# A minibinder against a Psychromonas DUF2057 family protein

Target, a DUF2057 family protein from Psychromonas: MKITGLLLSLAISPLAFSGEIIANNGISVLAVNGVKVESSFLSDNTIEVKDGKQQIAVRFSKKFDIDDNRFTESRPFLLNVDVNGKTTISTDKMYSAVQAGQKIQAGLNWYVTNDNGKYQVENPTELHGNGLLPYSDIEALIADTNRDNNIDVSSGTVKKVTTNSLIDEYRAATVEQKKQFKIWLINNETR

Starting binder, 94 residues: SQIERALAELGLTPERSPEGEVSFQLDPEKRERLSDDVVVALLVIAGLVAGVSKEATREAARELFPELSDEQFDFLYARGRALLNEFRARNPGQ

Modelled complex:
Amino acid sequence: MKITGLLLSLAISPLAFSGEIIANNGISVLAVNGVKVESSFLSDNTIEVKDGKQQIAVRFSKKFDIDDNRFTESRPFLLNVDVNGKTTISTDKMYSAVQAGQKIQAGLNWYVTNDNGKYQVENPTELHGNGLLPYSDIEALIADTNRDNNIDVSSGTVKKVTTNSLIDEYRAATVEQKKQFKIWLINNETR
Amino acid sequence: SQIERALAELGLTPERSPEGEVSFQLDPEKRERLSDDVVVALLVIAGLVAGVSKEATREAARELFPELSDEQFDFLYARGRALLNEFRARNPGQ
């Protein structure tokens, strides 16, 4: 079998609408639609996501001075973000650990900047973890919070695939993609 | 102590050498569930509890994660210290 993700990524118009989330200035993206962002120690301030409404978990963390005792970190927040092309998440400006602590205690405001302009995120949901490492299992914490708020991000938009949309995707597919889809159909037709 | 129990629940168990030195062993199964930055923060907390210097903790972290920069370690050291201080504030006497 010779299928590569690279060949699929070169195919077609659905990839032309891939959005990006950009977070900097002490902001980390922890999860997209309840799925944690896998990271290493290499900072990645840009995350590819689909355009449209996405649930994004973020946190502010900053070490302000050379002195390691000046560390400030917020709780994570769940944000409903309209992703449209390059989409930057920002929060209130913080110039010192004391000011950051005061703003975190008062409640952080979150802002989104995309191709349509800048807006303030409405009703951010603060996550509350427990224990020594309260946010080490961010997926479980988000899932519990969404359940408590009757939010279902995994099926948040239950779209019926229209016949036209499916046909258009099939028509645009490469010969190899069409072949693999036909094989899948044969293997799953009796269901 | 409550700190040692919390560390054990996260997979980090103390061991004492015959010379009296304390080290921590990380449960491999629980390690797989933790991101690398969380593992370093855990190592930092364990080192602080055991009285290990920042430089010794950095060397141990770099042995586990050779690509860890000094800046990344300094950030995670500060986070680990803050987490420990916050935990002690919630659990006085620890």

The site on the target combined strands carrying R59, S61–K63 and F71–E73 with loops carrying F41, D68–N69 and G131–S136. In the starting design, the binder's helix 5 lay against the strands, residues from helices 1, 3 and 5 met the target's L132 and L133, and another group surrounded its F41.

All structures and binding effects here were computed, and none was measured. Every swap was made in the binder, and each mutant was compared with the parent, the best design up to that point.

## Helix 5 and the L132–L133 loop

For binding to the target, the combination of Y77→W, R79→Y and A82→E was predicted to be highly detrimental. The mutant had no reliable docked position. In the parent, R79 had hydrogen-bonded to the target's S61, rested on F71 and formed a salt bridge with E73, while Y77 and A82 only grazed the target's D68 and F71. Losing the salt bridge while adding an acid nearby may have hurt, but no swap could be blamed individually.

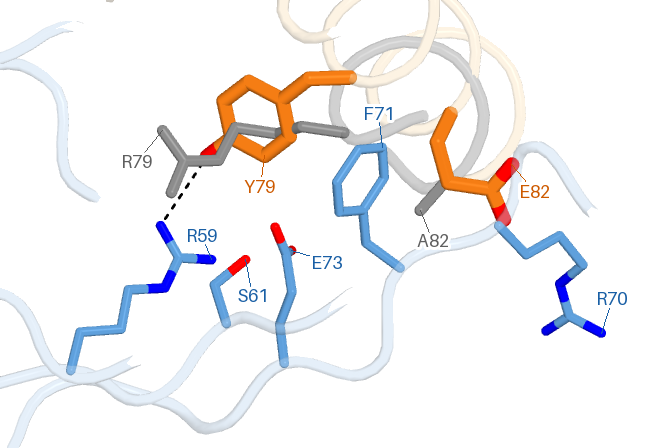
R79→Y and A82→E near the target's R59, S61, F71 and E73, with old side chains in gray, new ones in orange and target residues in blue. In every panel, a dashed line is a polar contact in that particular model; some don't hold up in repeat predictions, and the text doesn't count them.

Adding F75→R to the binder was expected to make binding about the same. The phenylalanine had lain against the target's S61, K62 and F71, whereas arginine kept the F71 contact and hydrogen-bonded to S61, including its backbone. However, the binder's R79 let go of S61 and F71, and its R81 lost a hydrogen bond to N69. Gains and losses may have cancelled, and the parent was kept.

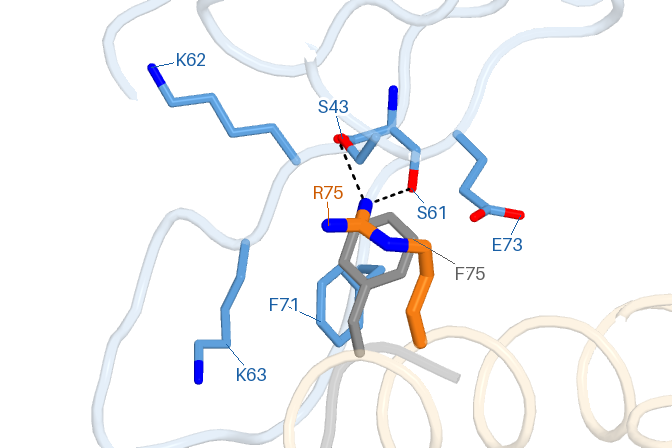
F75→R beside the target's S61, K62, K63 and F71.

The model suggested that L7→R left affinity roughly where it was. The leucine had touched the target's L132, but arginine found no lasting partner. The binder shifted, bringing its D37 onto the target's F41 and its Q72 and F75 onto the target's L42, which perhaps compensated. The swap was not retained.

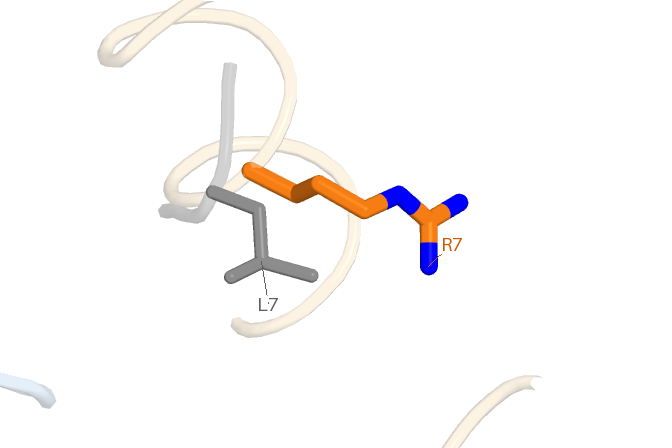
L7→R, with the old binder laid onto the new pose and no target residue close enough to be drawn.

As a result of R79→H, predicted affinity was lost. Histidine still touched the target's F71 and hydrogen-bonded to E73, but the salt bridge and the hydrogen bond to S61 disappeared, as did the bond from the binder's R81 to N69. A shorter, mostly uncharged side chain was probably a poorer partner for E73, even though it avoided arginine's like-charge approach to the target's R59.

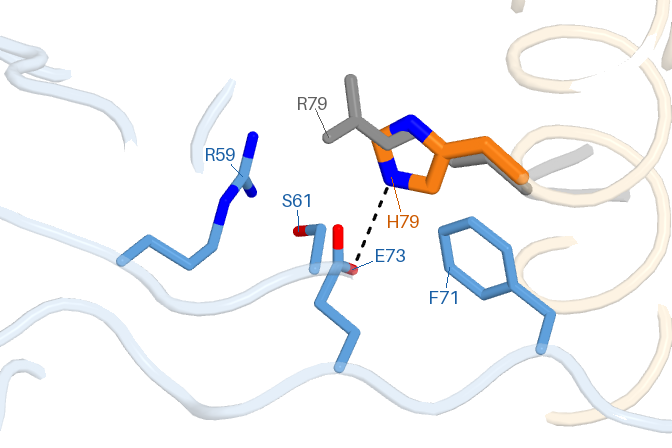
R79→H among the target's R59, S61, F71 and E73.

The mutant combining L10→Q, L42→E and L68→Q showed greatly reduced binding in the predictions, and it could not be placed with confidence. The binder's L10 and L42 had covered the target's L133, and its L68 had sat against F41. Putting polar groups on both hydrophobic patches at once was a likely cause.

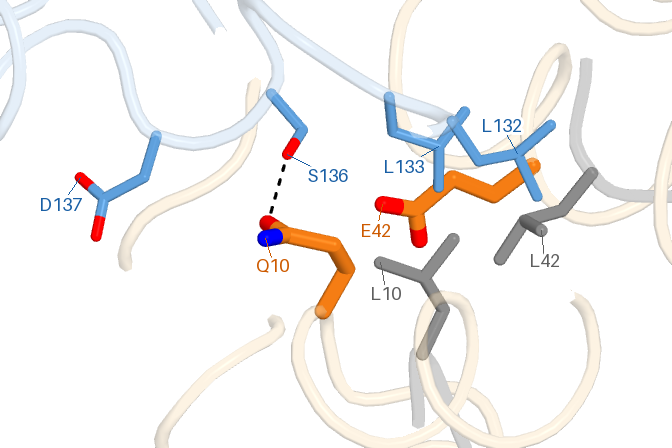
L10→Q and L42→E near the target's L132, L133, S136 and D137.

## Around F41 and F71

Following A6→M, V40→L and Q72→W, the modelled complex showed severely impaired binding, with no dependable arrangement of the chains. A6 had touched the target's L132, V40 and Q72 had touched F41, and Q72 had also hydrogen-bonded to the F41 backbone. All three replacements were larger, so crowding was plausible, though their effects could not be separated.

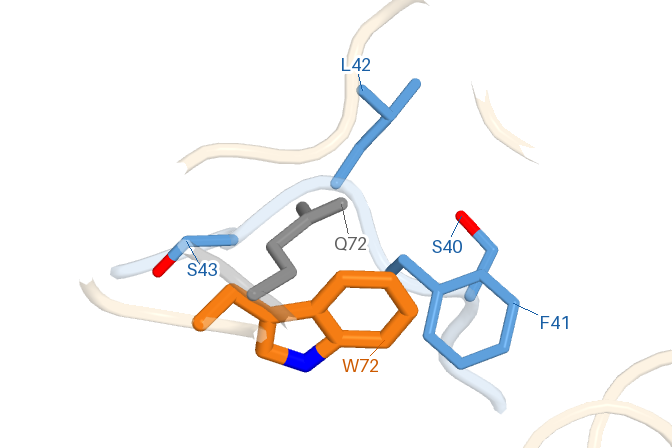
Q72→W, laid onto the parent's pose, beside the target's S40, F41, L42 and S43.

For predicted binding, D37→E was beneficial. Aspartate had hardly reached the target's F41, whereas glutamate settled against it. The binder's Y77 and R81 also came into contact with the target's D68. Since the charge was unchanged, the extra methylene probably helped by extending the side chain's reach. This mutant became the parent.

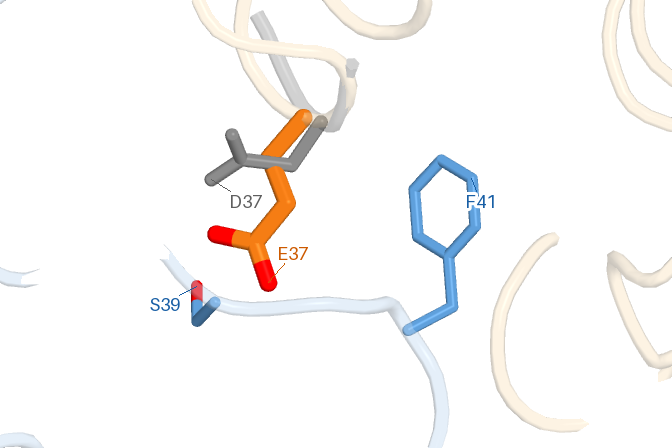
D37→E next to the target's S39 and F41.

Adding V38→I, L68→R and R79→V was expected to make binding much weaker, and no trustworthy complex emerged. V38 had touched the target's S136. The other two swaps placed a charge where leucine had met the target's F41 and removed the salt bridge to E73. Either could have been costly, and the second was consistent with the earlier histidine result.

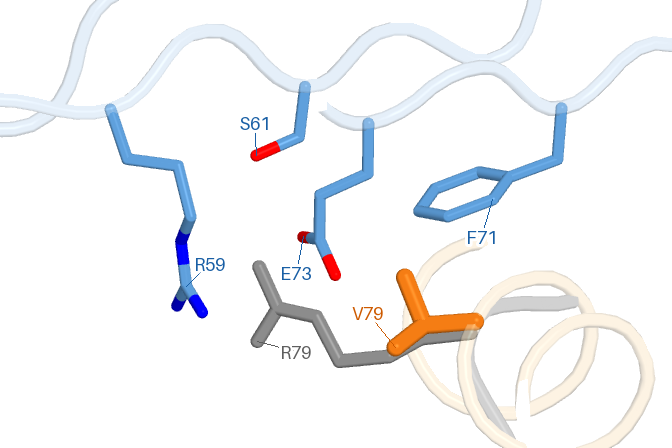
R79→V, laid onto the parent's pose, near the target's R59, S61, F71 and E73.

The model suggested that A82→F left affinity higher than before. Alanine had reached only the target's F71, while the ring spread across F71, T72 and E73. The binder's Q72 and F75 also gained contact with the target's L42. The added buried surface apparently outweighed the loss of V40's contact with F41 and of the hydrogen bonds from Q72 to F41 and from R79 to S61. The swap was carried forward alongside E37.

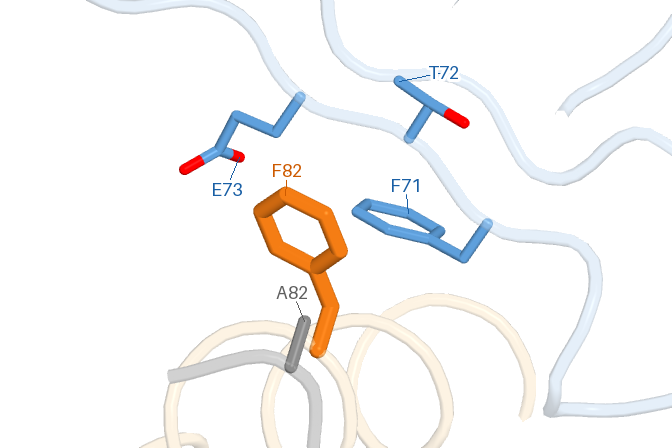
A82→F against the target's F71, T72 and E73.

## Along the G131–S136 loop

As a result of V40→F, L83→K and F87→T, computed affinity fell. F40 made fuller contact with the target's F41. K83 gave up leucine's contact with L133 for a salt bridge to E73, close to the positive R59, and T87 kept L132 but lost G131. The binder shifted and picked up the target's F181, K182 and L185, outside the site. Thinner hydrophobic cover on the loop may have outweighed these additions.

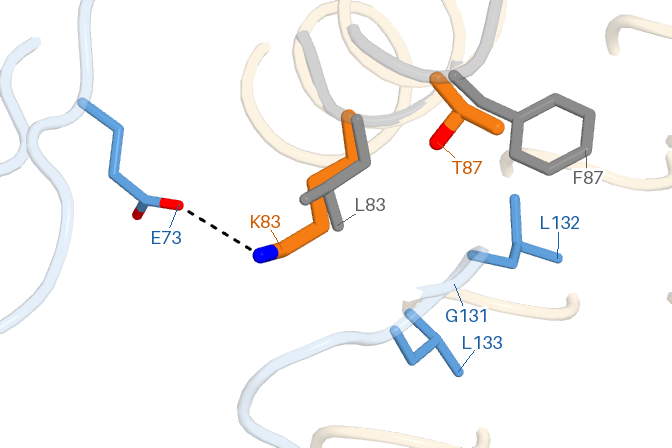
L83→K and F87→T near the target's E73 and G131–L133, with the old binder laid onto the new pose.

The V38→D mutant showed essentially unchanged binding in the model. Valine had touched the target's S136, and aspartate touched L133 instead. Tolerance of a charge suggested that this position was partly exposed. The parent stayed as it was.

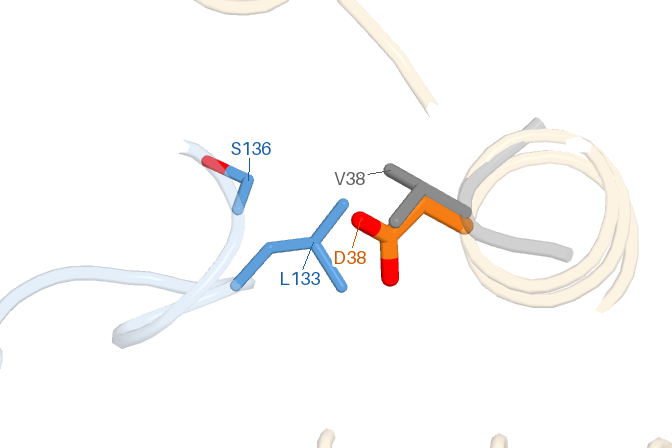
V38→D beside the target's L133 and S136.

Following L10→Y, P14→I and E63→A, the complex showed improved predicted binding. Tyrosine preserved leucine's contact with the target's L133 and added a hydrogen bond to its backbone. Positions 14 and 63 had no stable contact with the target before or after. Y10 therefore offered the most direct explanation, although the other swaps could have acted through the binder's fold. All three passed into the new parent.

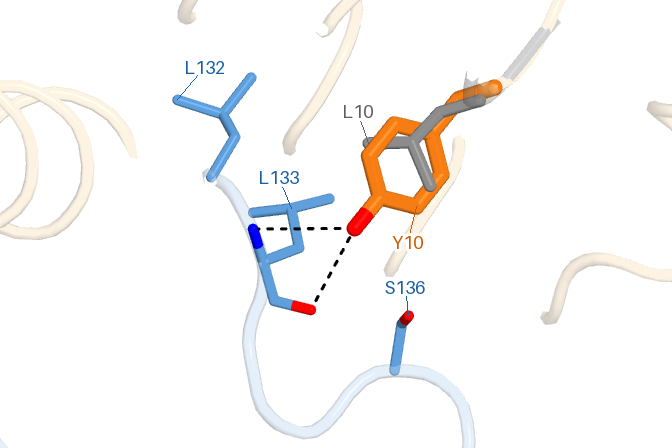
L10→Y near the target's L132, L133 and S136.

For binding to the target, F87→Y was computed to be about neutral. Both rings lay against the target's G131 and L132, and the added hydroxyl found no hydrogen-bonding partner there. Phenylalanine was kept.

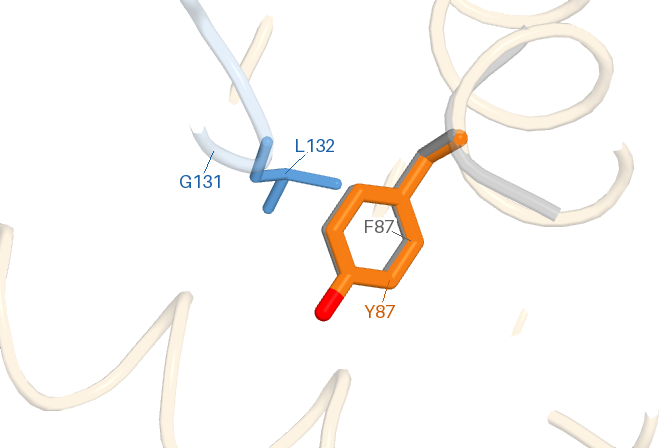
F87→Y against the target's G131 and L132.

## The K63–D68 region and the F41 cluster

Adding L42→F, L68→M and A78→D was predicted to make binding far weaker. The binder's F42 and M68 still touched the target's L133 and F41, respectively. D78 formed a salt bridge with the target's K63 but lost alanine's contacts with D68 and F71, and the binder's E37 paired with R59. Meanwhile, its K54 lost a salt bridge to D68, and Y10 came away from L133 altogether. The new acid may have repelled D68, or the larger F42 may have displaced Y10, but neither swap was tested alone.

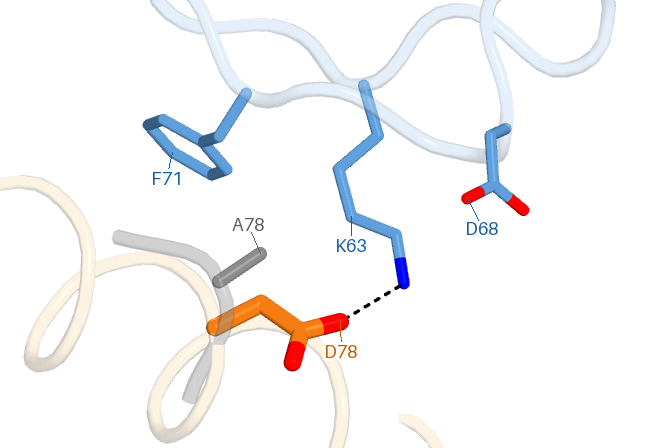
A78→D among the target's K63, D68 and F71.

The model suggested that F65→Y left affinity about where it was. Tyrosine rested on the target's F41 as phenylalanine had. A salt bridge appeared between the binder's E37 and the target's R59 without clear benefit, and the swap was not adopted.

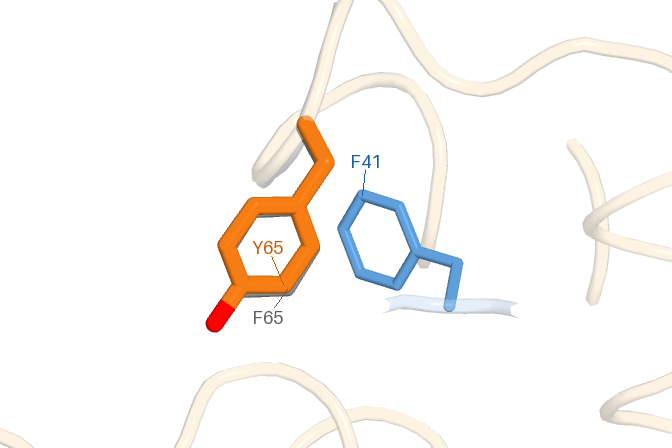
F65→Y beside the target's F41.

## The resulting design

The best design carried L10→Y, P14→I, D37→E, E63→A and A82→F. It was predicted to bind far better than the start, with a confidently modelled interface, although E37's contact with the target's F41 no longer stood out.

Final binder: SQIERALAEYGLTIERSPEGEVSFQLDPEKRERLSDEVVVALLVIAGLVAGVSKEATREAARALFPELSDEQFDFLYARGRFLLNEFRARNPGQ

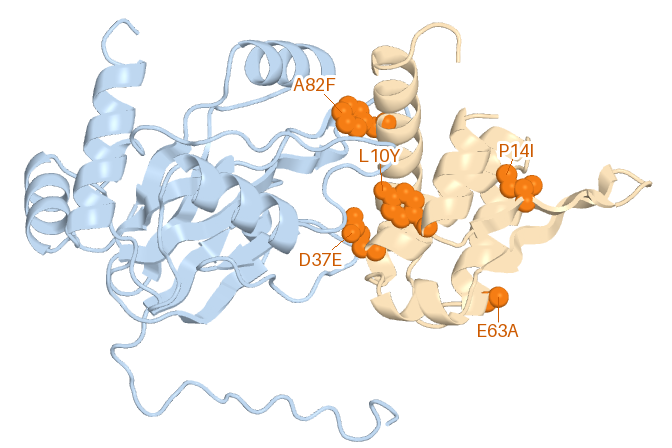
The whole final complex, with the target in pale blue, the binder in pale orange and side chains that differ from the start as orange spheres.

## What the target wants

The predictions favored nonpolar cover on the target's F41 and L132–L133. The binder's F65, L68 and L76 served F41, joined by Q72, and glutamate was preferred to aspartate at nearby position 37. Its A6, L42, I45, L83 and F87 served L132–L133, along with Y10, which also hydrogen-bonded to the backbone. Phenylalanine and tyrosine did about equally well at 65 and 87, and positions 7, 38 and 75 each tolerated a charged replacement.

Along the target's strands, the predictions favored a large aromatic at binder position 82 over F71–E73 and arginine at 79 to pair with E73. The best design also kept a small alanine at 78 and K54 paired with the target's D68.

The clearest swap to avoid was histidine for R79. Evidence from combined swaps also argued against strongly polar residues at binder positions 10, 42, 68 and 83, acids at 78 and 82, and enlarging 6, 40 and 72 together. New salt bridges brought no net predicted gain when they came at the expense of hydrophobic contacts.